# Designing a nanobody against a HeH/LEM domain-containing protein

Our starting design is a 124-residue nanobody that lays its third binding loop, CDR3, along a strand of its target, a HeH/LEM domain-containing protein. Nothing here is measured in a laboratory: every structure and every outcome is a computed prediction.

Target: MLIKNIKPAVVVLNGMTVLAPMQEAEVADNDAGVLSLVESGHLEVLEQPKSEPPKQEDVTKMTVEQLRQYLTEKGVEFASDAKKENLLALAGAQ

Starting design: QVQLQESGGGLVQAGGSLRLSCAASGRTFGIDAMGWFRQAPGKEREFVATVIKSIDRYVYADFVKGRFTLSRDNAKNMVYLQMNSLKPEDTAVYYCGAAEGTEYYGSYVYDYYWGQGTQVTVSS

Predicted starting complex, target first:
């Protein structure tokens, strides 16, 4: 689901994704926080993707940036200079 | 109540630099976000930059990336906006903002309180 922050406010989704005013993000269709913010008028749905979320269970194919985003979404802490091997271990090595 | 005092505005030539400061005072306990918005004549107030202290995240509007740098001093409840390579299009009233987070099912919204603003005028 593609959403946009349409208010002069900053939104933080699940402690991970920060949306400044007028920024867009791809989010899960069933996230209660996102749905609540759509209902409250802070977020606008621009486009609902029909495909599944990225195949996150295949973490070994992720880049370092993708792993950082994945772990942040899971609420897992990591060092700012963590290497790919460290991030994979934190993701629980599939 | 929170009071926001902006300073550092003024007149500067294109290509020049200014450093804006904002101090928060009063009931500052719950403030988690501080940042800057601006409003040019005939335009809506637009986001410039913010920091969210609890997650140590700095966020910039796309148009100011690379020219403006936000920094903070938590002990003094201050934020600073270093503005470099200023253009006449940057002419605006710059408002310091502060916000407490409001939770929505594990997500947060930061609705800013604004100060009185400081005028930045960039001449050609």
């Amino acid at each position: 689901m593609l959403i946009k922050n349409i208010k002069p406010a900053v939104v933080v989704l699940n402690g991970m994704t920060v949306l400044a005013p007028m920024q867009e993000a791809e989010v899960a269709d069933n996230d209660a926080g996102v749905l609540s913010l759509v209902e409250s008028g802070h977020l606008e749905v621009l486009e609902q993707p029909k495909s599944e979320p990225p195949k996150q269970e295949d973490v070994t194919k992720m880049t370092v940036e993708q792993l950082r985003q994945y772990l942040t979404e899971k609420g897992v802490e990591f060092a700012s200079d963590a290497k790919k091997e460290n991030l994979l271990a934190l993701a629980g090595a599939q | 109540q929170v009071q926001l005092q902006e300073s550092g505005g003024g007149l500067v030539q294109a290509g020049g630099s200014l450093r804006l400061s904002c101090a928060a005072s009063g009931r500052t306990f719950g403030i988690d976000a501080m940042g800057w918005f601006r409003q040019a004549p005939g335009k809506e107030r637009e986001f410039v930059a913010t920091v969210i202290k609890s997650i140590d995240r700095y966020v910039y509007a796309d148009f100011v990336k690379g020219r403006f740098t936000l920094s903070r001093d938590n002990a003094k409840n201050m934020v600073y906006l270093q503005m470099n390579s200023l253009k006449p299009e940057d002419t605006a009233v710059y408002y310091c903002g502060a916000a407490e987070g409001t939770e929505y099912y594990g997500s947060y919204v930061y609705d800013y309180y604004w100060g009185q603003g400081t005028q930045v005028t960039v001449s050609s």

Numbering runs sequentially along each chain, with no antibody scheme. The binder's Tyr108 and Tyr110 pair backbone to backbone with target Val12 and Val10, while its Tyr104 and Tyr105 lean on a target helix. Its CDR2 reaches target Val12, Met16 and Val18, and two framework phenylalanines, Phe37 and Phe47, cover target Pro8, Ala20 and Pro21.

Every swap is made in the binder and judged against the reference, meaning the best design so far.

## Phenylalanine in place of Tyr104, isoleucine in place of Val109

Problem: Tyr104 rests on target Ser36 and Leu37, and Val109 on target Leu37 and His42. Would this design be preferred over the reference?

Solution: No, the reference is predicted to bind better. Ile109 keeps valine's partners, but Phe104 loses target Ser36 and the binder's Tyr105 loses target Ala32. A looser hold on the helix may be responsible, though we cannot blame either swap alone.

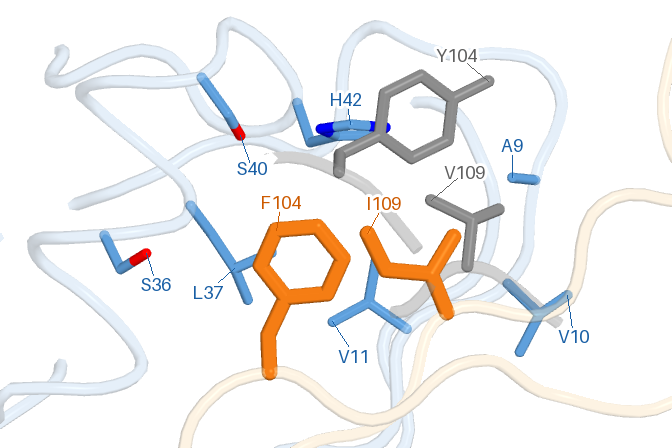
Phe104 and Ile109 near target Ser36, Leu37 and His42, with old side chains gray, new ones orange and target residues blue. The close-ups each come from a single predicted structure, whose polar contacts are dashed; the description keeps to bonds found in a majority of the models.

## Leucine in place of Tyr104, arginine in place of Tyr110

Problem: Tyr104 lies against the helix, and Tyr110 covers target Val10 and Val12. What does replacing both rings do to binding?

Solution: It greatly weakens predicted binding. The nanobody can no longer be placed reliably, so we have no contacts to read. Plausibly, charged arginine makes a poor cover for two valines, but leucine may share the blame.

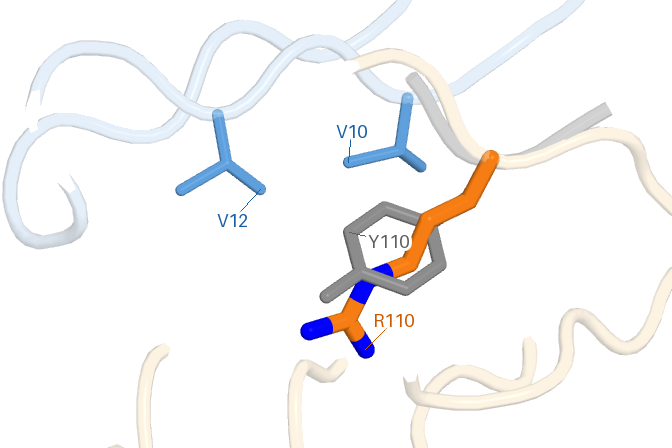
Arginine in place of Tyr110, with target Val10 and Val12.

## Tryptophan in place of Tyr104, phenylalanine in place of Tyr112

Problem: Tyr104 touches target Ser36 and Leu37, while Tyr112 touches target Val10. Do these swaps help, hurt or make no difference?

Solution: They make no predicted difference. Trp104 additionally reaches target Ser40, and Phe112 stays on target Val10. Both new rings probably do much the same job as the old ones.

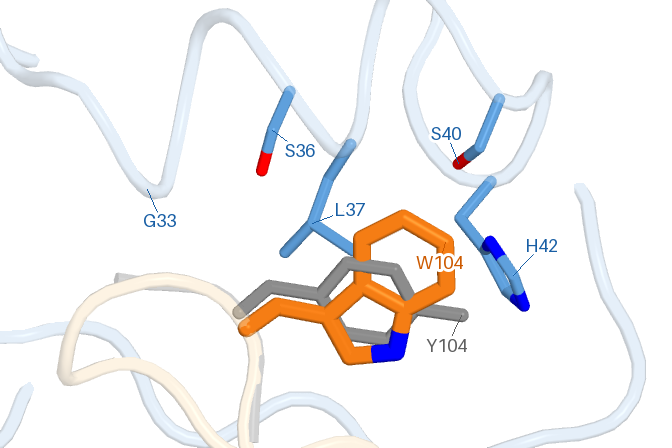
Tryptophan in place of Tyr104, beside target Ser36, Leu37 and Ser40.

## Tyrosine in place of Gly106

Problem: Gly106 only grazes target Asn14 and Gly15. Would a design with a large ring here be preferred?

Solution: No, neither is predicted to bind better. Tyr106 forms a backbone hydrogen bond with target Asn14, but its ring finds no steady partner, which may be why the bulk buys nothing.

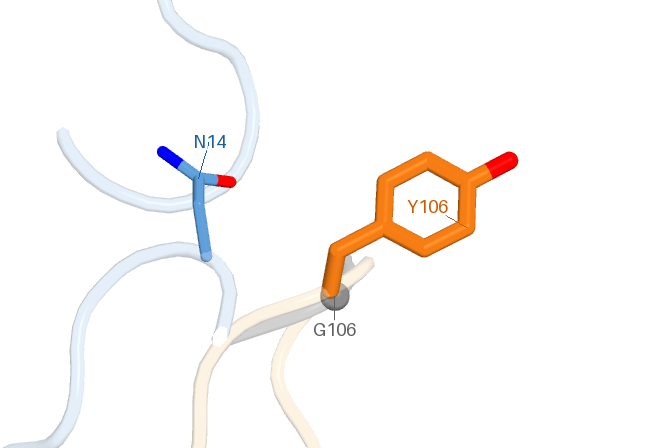
Tyrosine in place of Gly106, beside target Asn14.

## Leucine in place of Ile52

Problem: Ile52, in CDR2, brushes target Val10, Val12 and Val18. What does moving its side-chain branch do to binding?

Solution: Nothing notable; modelled binding holds steady. Leu52 settles against target Val10 and Val18, and the binder's Asp111 gains a hydrogen bond to target His42. Added contacts, we see, need not mean improvement.

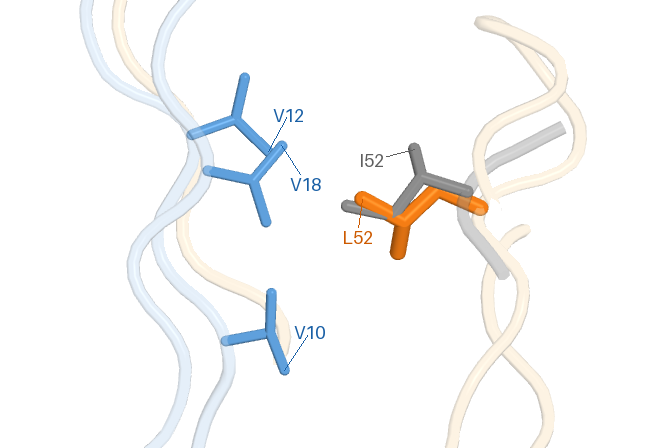
Leucine in place of Ile52, among target Val10, Val12 and Val18.

## Histidine in place of Tyr105, phenylalanine in place of Gly106

Problem: Tyr105 leans on target Ala32 and Ser36, and Gly106 skims the target's Asn14 loop. Is this pair helpful, harmful or neutral?

Solution: Neutral, by prediction. His105 sits on target Ala32 and Gly33, and Phe106 bonds to target Asn14 through the backbone. One helix contact seems simply to replace another.

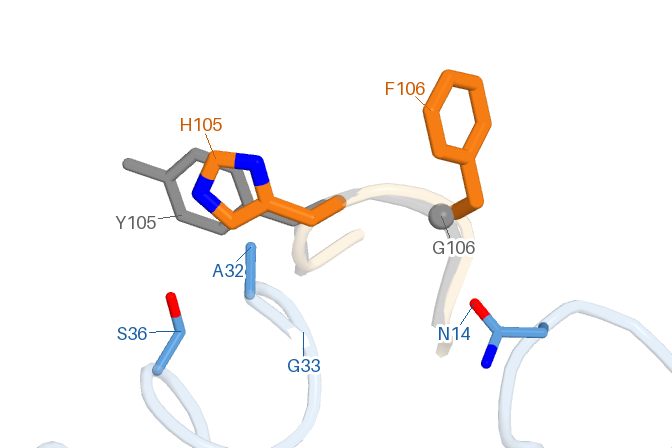
The swaps to His105 and Phe106, near target Asn14, Ala32, Gly33 and Ser36.

## Threonine in place of Ile55

Problem: Ile55 rests on target Val12. Would a design with a smaller, polar residue here beat the reference?

Solution: No, the two are expected to bind alike. Thr55 has no lasting contact, while the binder's Arg57 and Asp111 gain hydrogen bonds to the target's Gly15 backbone and His42, respectively. Either these compensate, or Ile55 contributes little.

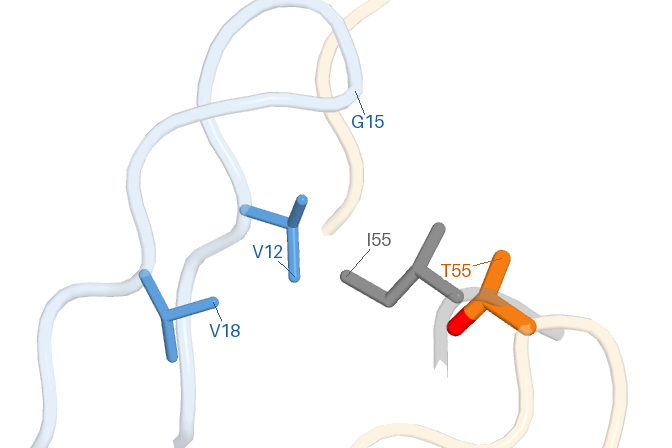
Threonine in place of Ile55, with target Val12, Gly15 and Val18.

## Tryptophan in place of Tyr104, glutamine in place of Gly106, glutamate in place of Asp111

Problem: Tyr104 sits on the helix, Gly106 grazes the target's Asn14 loop, and Asp111 hardly reaches target Ala9 and His42. What happens to binding?

Solution: Computed binding holds steady. Trp104 adds target Ser40 and His42, Glu111 hydrogen-bonds to that histidine, and Gln106 remains loosely engaged. The contacts do not explain why these gains count for so little.

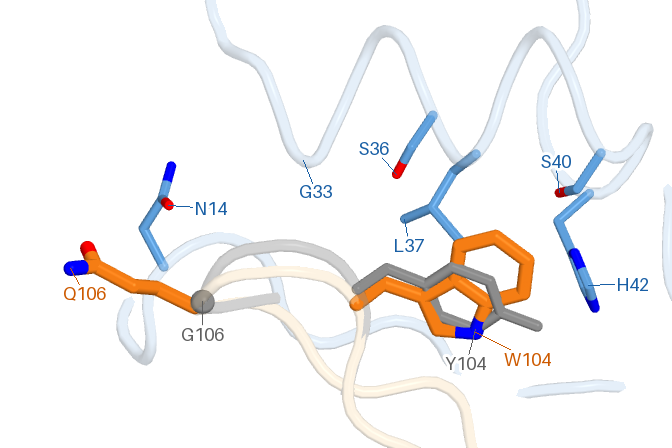
The swaps to Trp104 and Gln106, near target Asn14, Leu37, Ser40 and His42.

## Glutamate in place of Tyr105, lysine in place of Gly106, phenylalanine in place of Ser107

Problem: Tyr105 touches target Ala32 and Ser36, and Gly106 very little. Ser107 meets target Leu13 and hydrogen-bonds to the target's Asn14 backbone. Do these swaps help, hurt or change nothing?

Solution: They hurt predicted binding. Phe107 spreads over target Leu13, Gly33, Val34 and Leu37 but lacks serine's hydrogen bond, although Lys106 bonds to the same backbone. Glu105 touches only target Gly33. Poorer helix cover or the new charges could be responsible; the causes remain entangled.

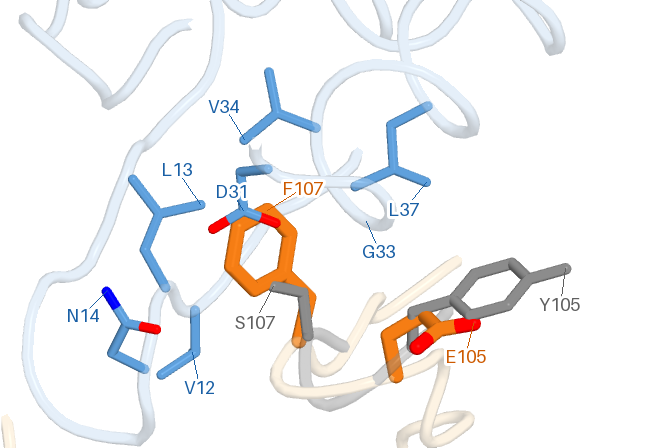
The swaps to Phe107 and Glu105, near target Leu13, Asn14, Asp31 and Gly33.

## Valine in place of Tyr105, tyrosine in place of Gly106

Problem: Tyr105 covers target Ala32 and Ser36, while Gly106 skims target Asn14 and Gly15. Would moving the ring one position along be preferred?

Solution: No, neither design has a predicted edge. Val105 covers target Ala32, Gly33 and Ser36, and Tyr106 reaches target Ala32 and the Asn14 backbone. Losses may offset this: the binder's Ser107 drops its hydrogen bond and its Val109 leaves target Leu37.

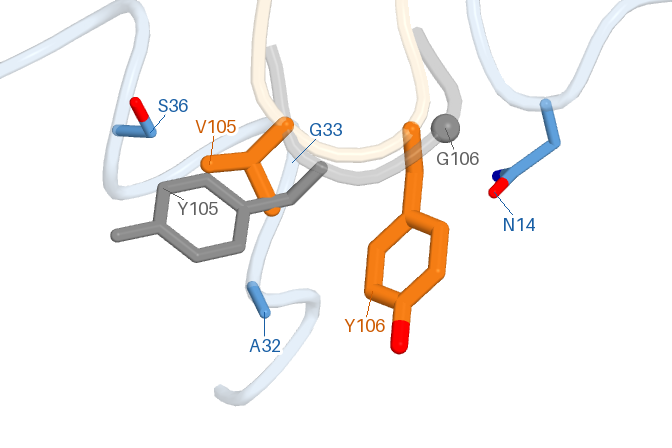
The swaps to Val105 and Tyr106, beside target Asn14, Ala32, Gly33 and Ser36.

## Leucine in place of Ile55, isoleucine in place of Ser107

Problem: Ile55 touches target Val12, and Ser107 engages target Leu13 and Asn14. What do these hydrophobic swaps do to binding?

Solution: Nothing notable is predicted. Leu55 adds target Met16, and Ile107 adds target Gly33 and Val34 while giving up the hydrogen bond. Extra packing may roughly repay that loss.

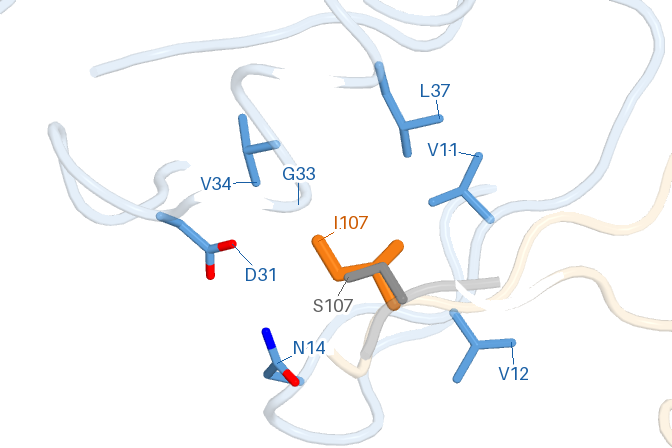
Isoleucine in place of Ser107, near target Asn14, Gly33 and Val34.

## Phenylalanine in place of Tyr112

Problem: Tyr112 lies against target Val10. How would you rate removing its hydroxyl: helpful, harmful or neutral?

Solution: Neutral for modelled binding. Phe112 keeps the contact, suggesting that the hydroxyl is dispensable. Our reference is still the starting design.

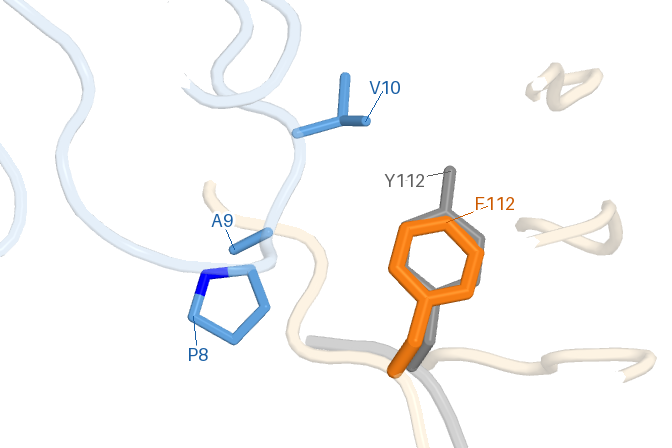
Phenylalanine in place of Tyr112, beside target Pro8, Ala9 and Val10.

## Glutamine in place of Gly106, histidine in place of Ser107

Problem: Gly106 grazes the target's Asn14 loop, where Ser107 holds the backbone and touches Leu13. Would two larger polar residues be preferred?

Solution: Yes, this design is predicted to bind better and becomes the reference. His107 keeps serine's contacts, nestles against target Asn14, Gly33 and Val34, and hydrogen-bonds to target Asp31. Gln106 bonds to target Asn14 through the backbone. Histidine offers both packing and side-chain hydrogen bonds, unlike phenylalanine or isoleucine, which may explain the gain, though glutamine could contribute.

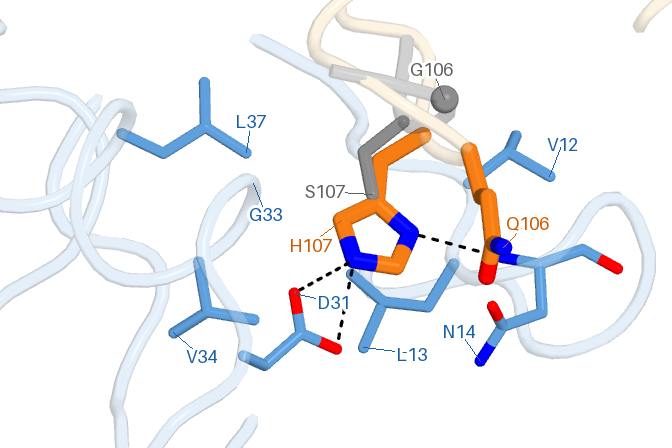
The swaps to Gln106 and His107, among target Leu13, Asn14, Asp31 and Val34.

## Methionine in place of Tyr108

Problem: Tyr108 pairs with target Val12 through its backbone. What does a slimmer, flexible side chain do to binding?

Solution: It strengthens predicted binding, so we keep Met108. The pairing persists, the binder's Tyr104 picks up target Ser36, and its Gln106 trades a backbone pairing for other hydrogen bonds to target Asn14 and Asp31. The benefit looks indirect, perhaps letting the loop settle.

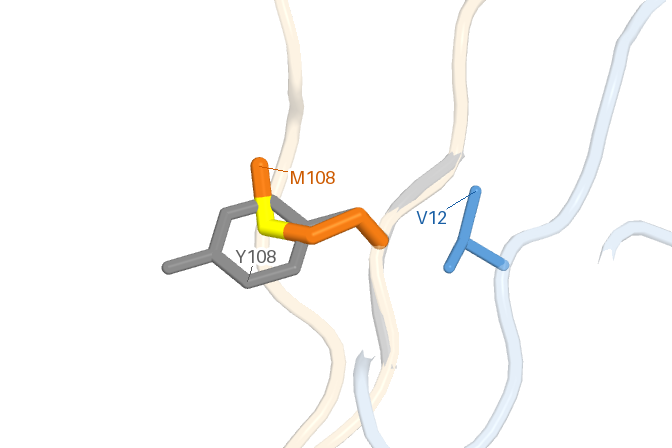
Methionine in place of Tyr108, opposite target Val12.

## Serine in place of His107, glutamate in place of Asp111

Problem: His107 bridges target Asn14 and Asp31, and Asp111 now hydrogen-bonds to target His42. Helpful, harmful or neutral?

Solution: Harmful to predicted binding. Glu111 preserves its bond, but Ser107 does not reach target Asp31, and the binder's Gln106 loses both hydrogen bonds. Since an earlier design tolerates Glu111, losing histidine is the likelier cause.

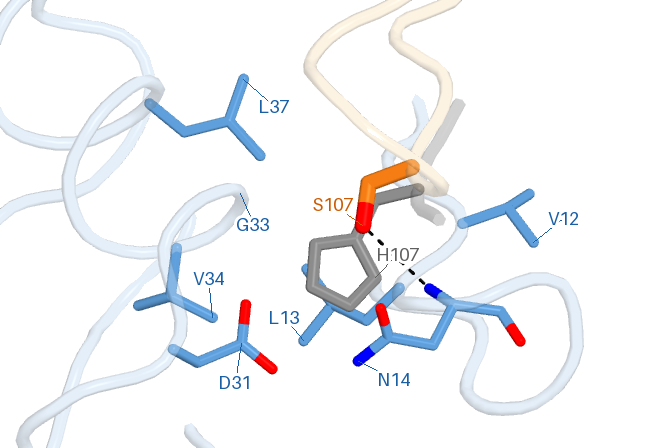
Serine in place of His107, near target Leu13, Asn14 and Asp31.

## Proline in place of Gly101, tryptophan in place of both Tyr104 and Tyr110

Problem: Gly101 has no steady target partner. Tyr104 touches target Ser36 and Leu37, while Tyr110 pairs with target Val10 and covers Val12. Would this design be preferred?

Solution: Yes, it is expected to bind better, and all three swaps carry forward. Trp110 covers both valines, Trp104 adds target Ser40, and the binder's Tyr112 gains a backbone bond to target Pro8, though some CDR2 contacts lapse. Pro101 stays off the target but might stiffen the loop. Trp104 brings no gain in earlier combinations, which points tentatively to the other two.

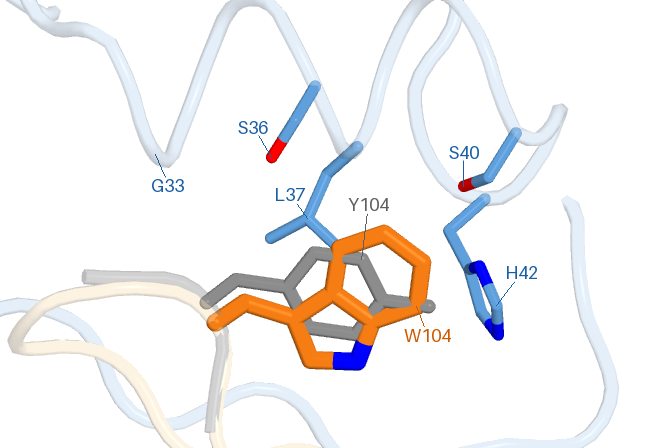
Tryptophan in place of Tyr104, against target Ser36, Leu37 and Ser40.

## Asparagine in place of Trp110

Problem: Trp110 covers target Val10 and Val12 and pairs with the former's backbone. What does a small amide do to binding?

Solution: It sharply weakens computed binding. Asn110 keeps the backbone bond but no longer covers either valine, and the binder's Tyr112 and Trp114 each lose a contact with target Pro8. Strand pairing apparently needs a broad hydrophobic side chain over it.

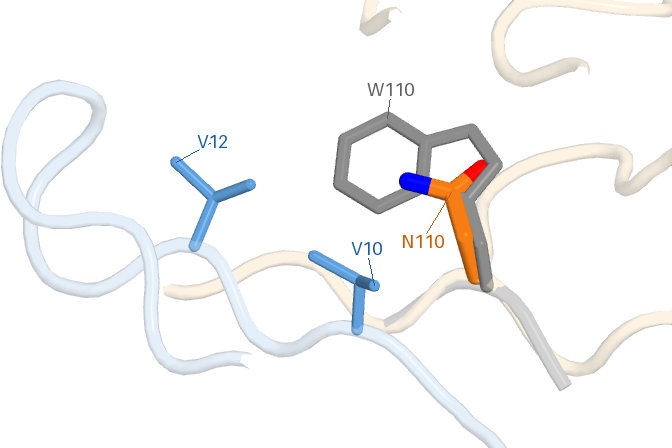
Asparagine in place of Trp110, beside target Val10 and Val12.

## Arginine in place of Glu103, phenylalanine in place of Tyr112

Problem: Glu103 makes no lasting target contact, while Tyr112 lies along target Pro8, Ala9 and Val10. Do these swaps help, hurt or do neither?

Solution: They help predicted binding, and both join the reference. Phe112 keeps target Pro8 and Ala9, while the binder's Trp104 gains target His42 and its His107 gains target Val34. Arg103 finds no partner, so direct contacts explain little. With Phe112 neutral in the starting design, we might suspect longer-range attraction between arginine and this acidic target.

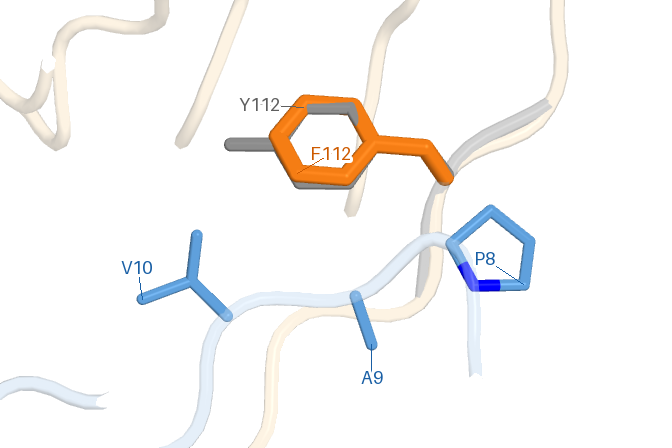
Phenylalanine in place of Tyr112, with target Pro8, Ala9 and Val10.

## Isoleucine in place of Asp111

Problem: Asp111 rests against target His42 and hydrogen-bonds to it. Would a design with a hydrophobic residue here be preferred?

Solution: No, the reference is predicted to bind far better. No dependable arrangement of the complex emerges. Aspartate and glutamate can both accept a hydrogen bond from histidine, whereas isoleucine cannot, which is a likely reason.

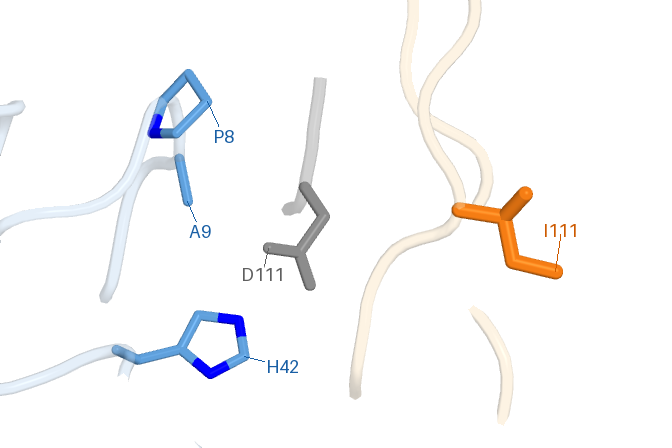
Isoleucine in place of Asp111, laid onto the earlier design's pose near target Pro8, Ala9 and His42.

## What this target wants from a binder

The best design overall carries Pro101, Arg103, Trp104, Gln106, His107, Met108, Trp110 and Phe112, all in CDR3, and is predicted to bind far better than the start.

Final design: QVQLQESGGGLVQAGGSLRLSCAASGRTFGIDAMGWFRQAPGKEREFVATVIKSIDRYVYADFVKGRFTLSRDNAKNMVYLQMNSLKPEDTAVYYCGAAEPTRWYQHMVWDFYWGQGTQVTVSS

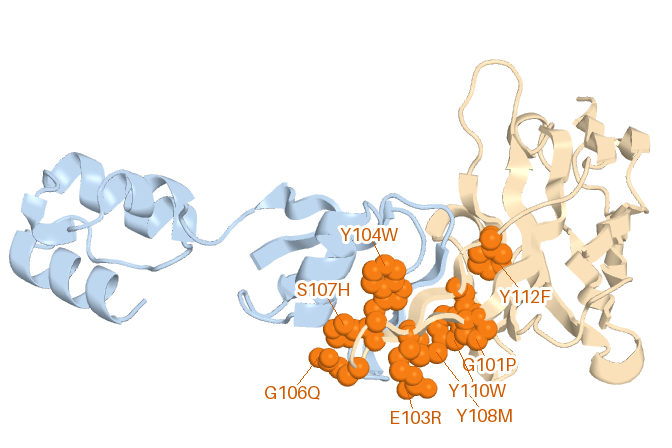
The final complex, with the target pale blue, the binder pale orange and side chains that differ from the start as orange spheres.

The predictions favor a loop whose backbone, at binder positions 108, 110 and 112, pairs with target Val12, Val10 and Pro8. Along that stretch they favor methionine over tyrosine at 108, a large aromatic at 110 to cover the valines, and an acidic residue at 111 facing target His42.

Between the target's Asn14 loop and its helix, they favor histidine at binder position 107 alongside glutamine at 106, both bonding to target Asn14 and Asp31. Tyrosine or tryptophan at binder position 104 suits the helix, while 52, 55 and 105 tolerate some variation. Pro101 and Arg103 belong to favorable combinations, but their own contributions remain unresolved.

Above all, the predictions argue against a small polar residue at binder position 110 or a hydrophobic one at 111. Less certainly, because other swaps accompany them, they also disfavor arginine at 110 and phenylalanine or leucine at 104.